# A minibinder against the F-rich surface of AfsQ1

The binder covers a patch of helices and loops on the transcriptional regulatory protein AfsQ1, from unclassified Bacteroidota. Phenylalanine, methionine, proline and valine side chains lie there among polar and charged neighbors.

Target sequence: MKNKGYKLLIVDDEPEIGELLTYNFRKRGFDVMTAANGFSGMKTLEQFLPDVIILDIMMPFVNGINMCKEIKNDPRFKHIPVLFLSATNNDELINAAKEAGGMKFISKPIHLNLLIDMVVKMQQQDHQDVA

Starting minibinder, 78 residues: SFYMEKEDLEKMSREEKIKFFRELLREVIGDEQYKPYIEKFKSYLKRLEKEDSEELEDKLFELIKKILELYFEEFRKQ

The predicted pose of the binder on its target:
Amino acid sequence: MKNKGYKLLIVDDEPEIGELLTYNFRKRGFDVMTAANGFSGMKTLEQFLPDVIILDIMMPFVNGINMCKEIKNDPRFKHIPVLFLSATNNDELINAAKEAGGMKFISKPIHLNLLIDMVVKMQQQDHQDVA
Amino acid sequence: SFYMEKEDLEKMSREEKIKFFRELLREVIGDEQYKPYIEKFKSYLKRLEKEDSEELEDKLFELIKKILELYFEEFRKQ
């Protein structure tokens, strides 16, 4: 399965998460950028124009729920699927993330193969973009 | 609130706060729209790096809120 040119943005304030995901997705041909907080994530989003976003919920300043709301309310970006990462799986947080427009909610610690399979399936459904 | 709570900042270690403030300053230092806040930001951060101060953390937090407000106002116009 080829994943050439599929652009992934990872927003997580834990450097080990960003490093783990970057290594594994780049090995599979993804173009990957990371941001350590929601503000940097929003700025990277505007320049990188990702095809999919993996987004930590609990971040300082601009948390993941609010970042997702901003993304989903913007005609430029609202089509981009958002996959949330959460150390917490309480119903209130899960419902808030869903209402913000999140597609999936993935518990930490990350089951890496499951996350990879989800993102690869998204790439297959989107068809290859003309660059 | 949709941005950040003061309590989120209080959960961070001093080293984590300093790192975060430095990263944010790097993101904004060359951008004209934040220019009114940059000198204060630099001054408060420099002082906080030398001496632990809840007052300086509060002042930095308020500057960050203003910068985020400006950013999202511009983001939504695009």

All structures and outcomes here are computed predictions of the interface, and none rests on an experiment. Each step mutates the binder and is compared with the parent sequence, the best design up to that point.

## Helix 4 and the N-terminal loop

The first step, F61N in binder helix 4, is computed to be strongly unfavorable. Binder F61 has no stable contact with the target, yet the variant cannot be placed reliably. Contacts do not explain this, although the ring may support the binder's own fold.

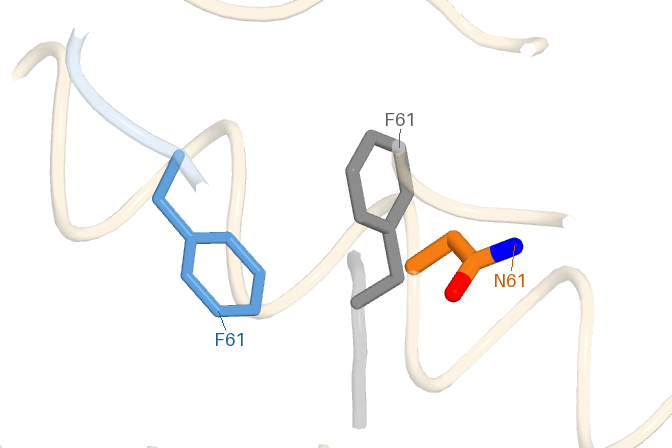
Binder F61N near target F61, with the old side chain gray, the new one orange and the target blue. These views use one predicted model apiece and draw its polar contacts as dashes; the discussion ignores those that don't recur across predictions.

F75W, in the same helix, is computed to be unfavorable. Binder F75 lies among target M42, E46, E70, D74 and F77 and forms a backbone hydrogen bond to target R76. With tryptophan the binding mode becomes uncertain, suggesting that the larger ring fits this site poorly.

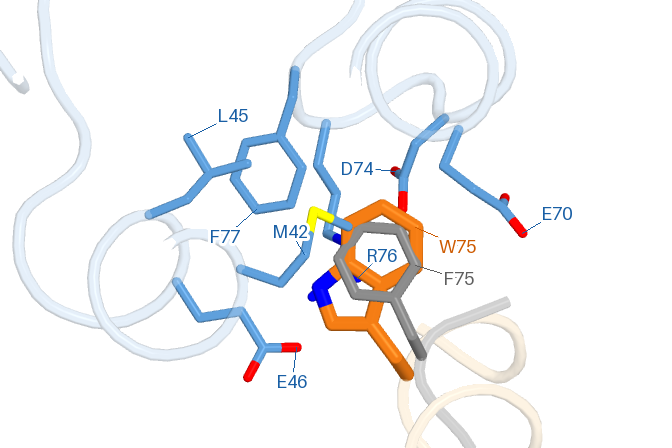
Binder F75W among target M42, E46, E70, D74, R76 and F77.

In the N-terminal loop, F2M is computed to be neutral, and the parent sequence stays. The backbone hydrogen bond to target N66 survives, while the ring's contact with N66 disappears, as does that of binder M12 with target P60. Neither appears essential.

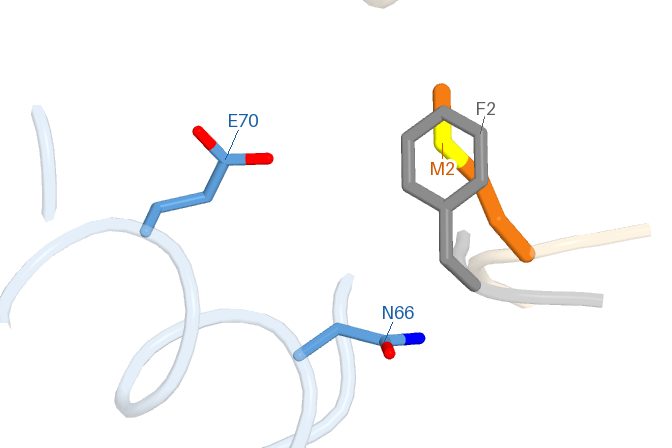
Binder F2M beside target N66 and E70.

The nearby M4Q is also computed to be neutral and is not kept. Glutamine preserves the main-chain hydrogen bond with target F61, but trades packing against that ring for contact with target P60 and a hydrogen bond to the target M59 backbone. Elsewhere, binder F61 meets target F61, and binder E27 loses its salt bridge to target K43. These gains and losses may cancel.

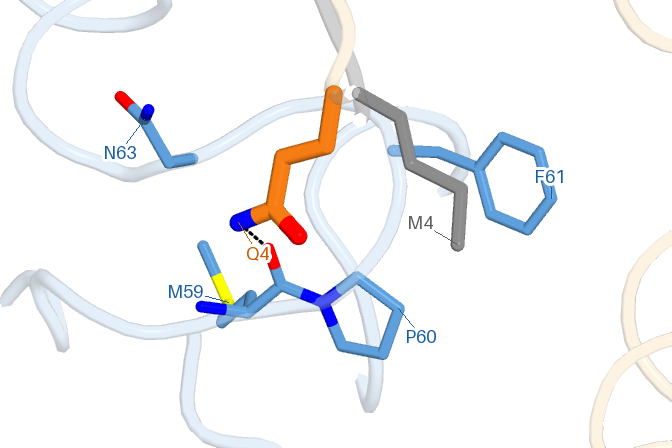
Binder M4Q with target M59, P60, F61 and N63.

Back in helix 4, F72R is computed to be unfavorable. The phenylalanine rests against target M42, V62 and E70, whereas the arginine variant has no dependable placement. Arginine could in principle pair with E70, but its charge probably suits the two nonpolar neighbors poorly.

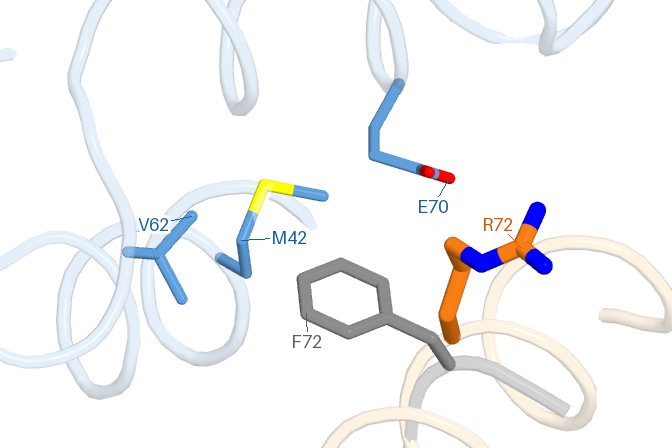
Binder F72R facing target M42, V62 and E70.

For I64E, the computed effect is unfavorable. This helix 4 isoleucine lies against target F61, and glutamate leaves the complex poorly defined. The cost of removing water from a carboxylate beside an aromatic ring is a likely cause.

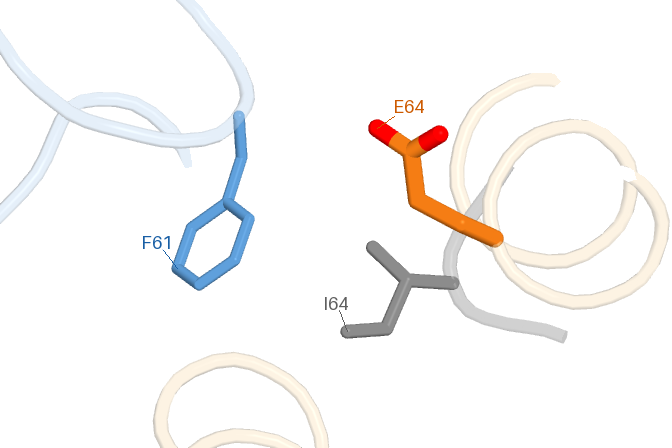
Binder I64E next to target F61.

## Helix 2 and the polar contacts of helix 4

Together, F2M, F20L and E27D are computed to be favorable, and all three enter the parent sequence. Binder M2 keeps the backbone hydrogen bond to target N66 without the ring's packing. In helix 2, L20 still covers target P60 and F61 but no longer reaches N37. The shorter D27 retains contact with target F39 and S40 and the backbone hydrogen bond to K43, giving up the S40 hydrogen bond and K43 salt bridge. Binder M12 also leaves target P60. These losses do not explain the gain, and this step alone credits no single mutation.

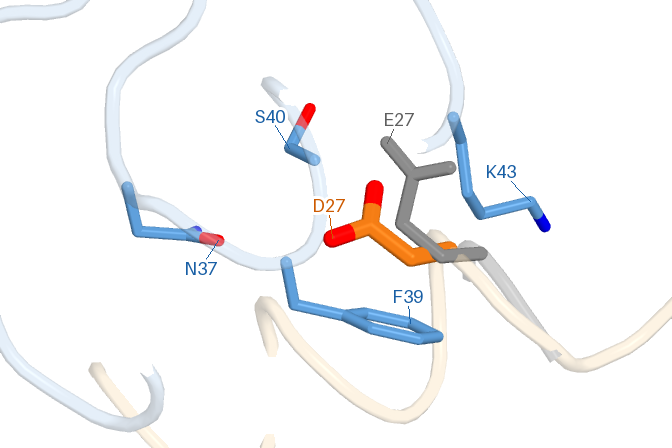
Binder E27D with target N37, F39, S40 and K43.

L24M is computed to be favorable and is carried forward. Both side chains reach from helix 2 to target F39 and F61, so the partners are unchanged. The flexible, unbranched methionine may simply fit the two rings more closely.

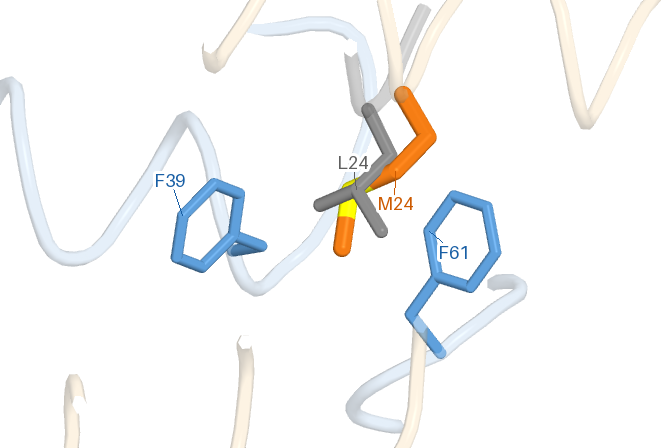
Binder L24M with target F39 and F61.

The combination of Y3V, D27N and Y71K is computed to be strongly unfavorable. In the parent sequence, loop residue Y3 only grazes target F61 and N66, while D27 now hydrogen-bonds to target N37 and contacts F39 and K43. Binder Y71, in helix 4, lies against target F39, M42, K43 and E46, hydrogen-bonding to E46 and the M42 backbone. The variant has no reliable position. Loss of this well-connected tyrosine is a plausible cause, but it is not isolated.

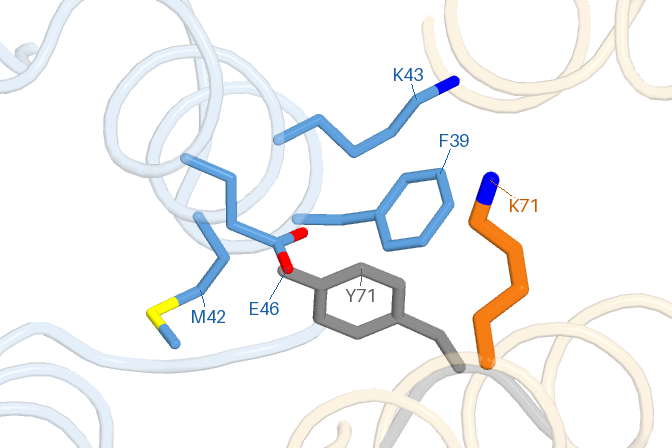
Binder Y71K, overlaid on the earlier design's pose, with target F39, M42, K43 and E46.

Near the end of helix 4, R76E is computed to be strongly unfavorable. Binder R76 forms a salt bridge with target E70, and after the charge reversal no clear binding mode emerges. Repulsion between the two carboxylates is the likely reason.

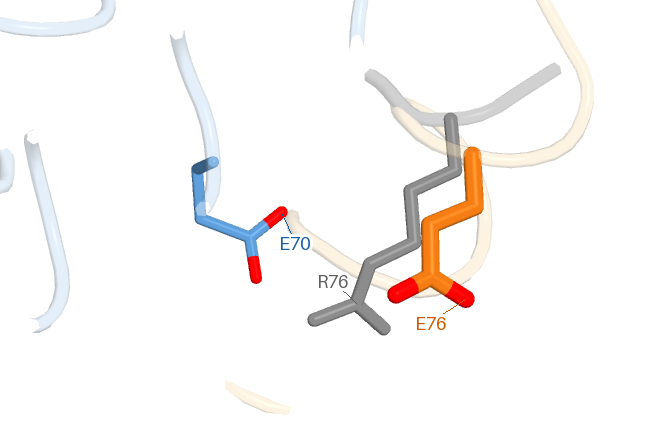
Binder R76E opposite target E70.

The reversion L20F is computed to be unfavorable. Either residue touches target P60 and F61, but with phenylalanine, binder L68 loses contact with target F61. The larger ring may disturb the packing there, and the result suggests that leucine contributes to the earlier three-mutation gain.

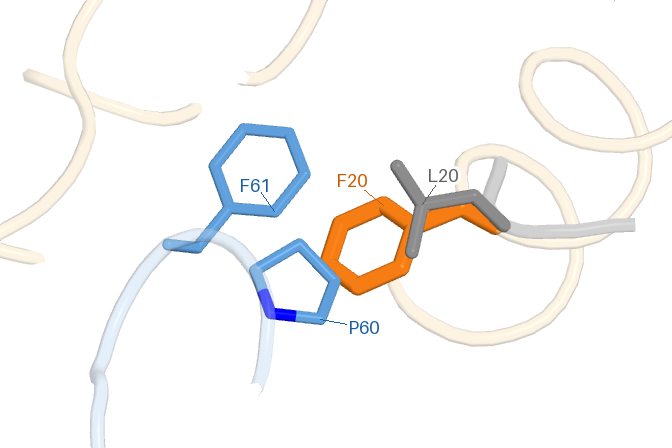
Binder L20F beside target P60 and F61.

A step combining D27N, I64L and R76E is computed to be strongly unfavorable. It alters the binder's partners for target N37, F61 and E70, respectively, and leaves the complex unresolved. R76E is already strongly unfavorable alone, so little can be inferred about the other two mutations.

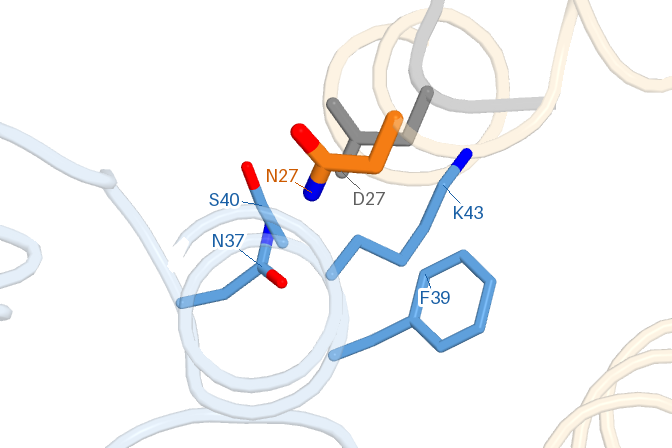
Binder D27N, overlaid on the earlier design's pose, with target N37, F39, S40 and K43.

## Around target F39 and F61

In helix 2, E23M is computed to be favorable and joins the parent sequence. Glutamate only brushes target N37, whereas methionine settles against both N37 and target F61. A long nonpolar side chain appears to extend the binder's cover over that ring.

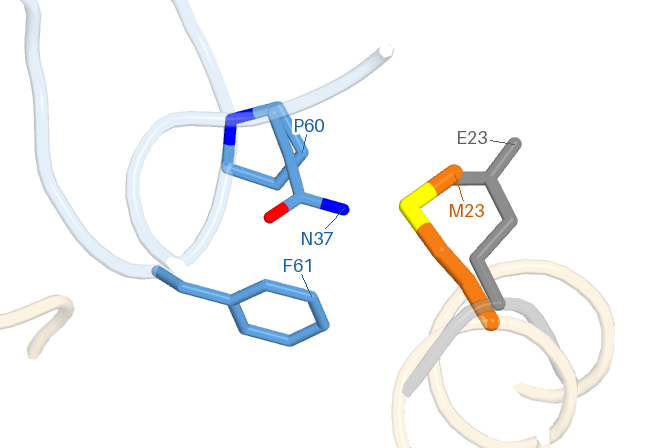
Binder E23M with target N37, P60 and F61.

Repeated in this parent sequence, L20F is computed to be strongly unfavorable. Leucine contacts target P60 and F61 as before, but the phenylalanine variant now lacks a reliable placement. With binder M23 also against target F61, there may be even less room for a ring.

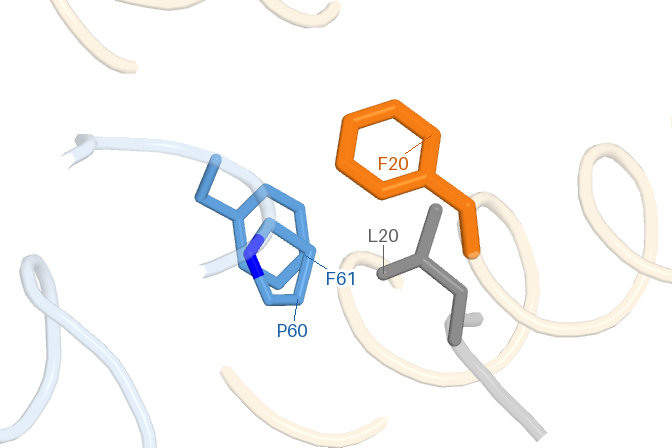
Binder L20F with target P60 and F61.

I67M, L68F and F72L, all in helix 4, are jointly computed to be strongly unfavorable. Binder position 67 loses target F39, and position 68 keeps F39 but exchanges target F61 for M42 and V62. Position 72 gives up those same two residues, retaining only target E70. Binder M23 and D27 also lose their packing against target F61 and F39, respectively, suggesting that the redistributed bulk disturbs helix 2 as well.

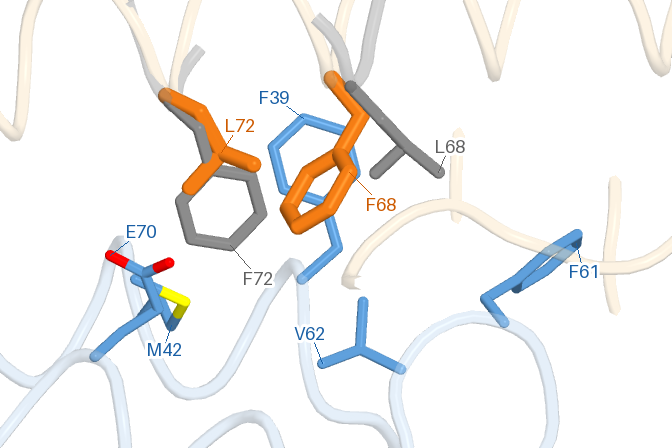
Binder L68F and F72L with target F39, M42, F61, V62 and E70.

On its own, I67M is computed to be neutral and is not retained. The contact with target F39 is again lost, apparently at little cost. This points to L68F, F72L or the combination of mutations as the source of the preceding penalty.

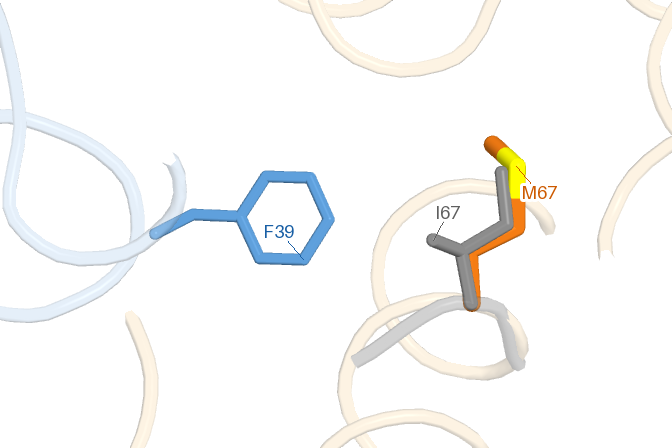
Binder I67M near target F39.

Y34F, in helix 3, is computed to be favorable and is kept. Both rings touch target F39, so the contacts do not account for the difference. Removing the hydroxyl may avoid partly burying a polar group.

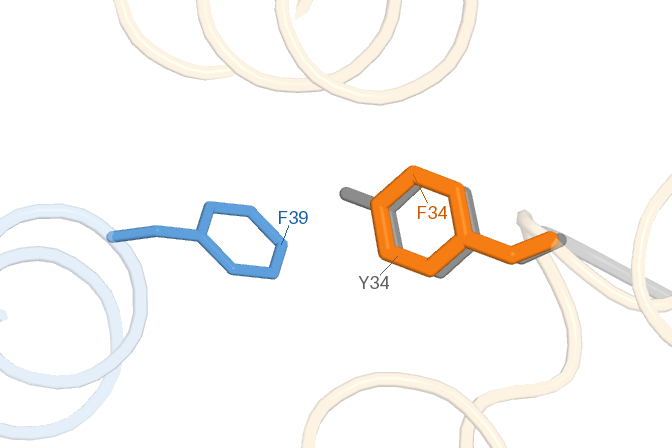
Binder Y34F beside target F39.

The computed effect of I64T is neutral, leaving the parent sequence unchanged. Threonine, β-branched like isoleucine, maintains the contact with target F61. Taken with I64E, this suggests that the position tolerates a small polar group more readily than a negative charge.

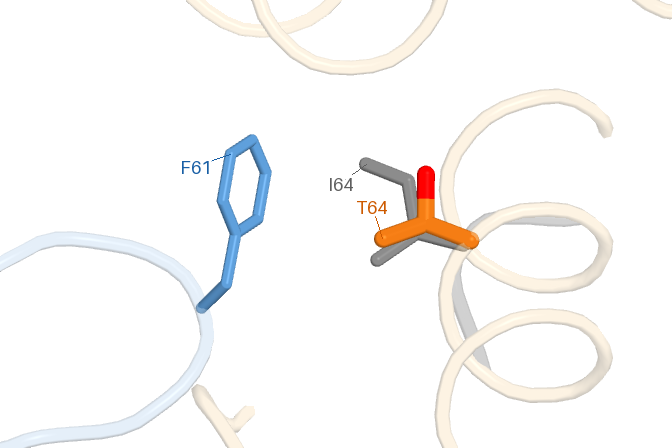
Binder I64T next to target F61.

## The whole interface

The best design carries F2M, F20L, E23M, L24M, E27D and Y34F. It is computed to be far more favorable than the starting design, and its interface is predicted with confidence.

Final sequence: SMYMEKEDLEKMSREEKIKLFRMMLRDVIGDEQFKPYIEKFKSYLKRLEKEDSEELEDKLFELIKKILELYFEEFRKQ

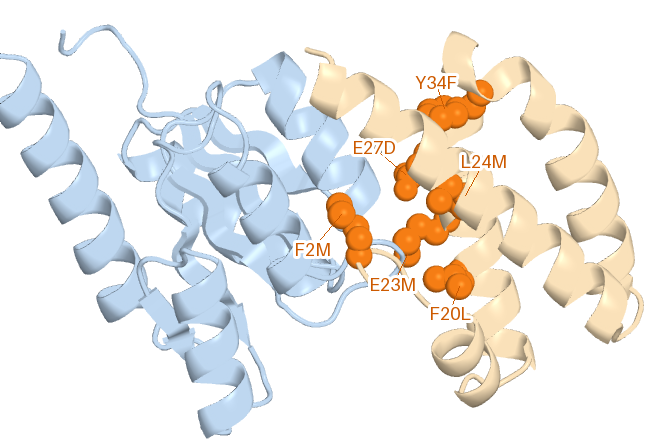
The final complex, with the target pale blue, the binder pale orange and side chains that differ from the start as orange spheres.

The predictions favor nonpolar cover over target F39 and F61: leucine at binder position 20, methionines at 23 and 24, and phenylalanine at 34, alongside the retained I64 and L68. In helix 4, they favor keeping phenylalanines at 72 and 75 against target M42 and its neighbors, and arginine at 76 opposite target E70. Binder Y71 and D27 supply modelled hydrogen bonds, although neither is varied alone. Binder positions 2 and 4 bond through the backbone and tolerate the substitutions tried.

The predictions disfavor larger rings at binder positions 20 and 75, glutamate at 64 or 76, arginine at 72, and asparagine at 61, even though that position makes little contact with the target. Overall, they favor hydrophobic side chains sized to the target's nonpolar patch, with a complementary charge at its edge.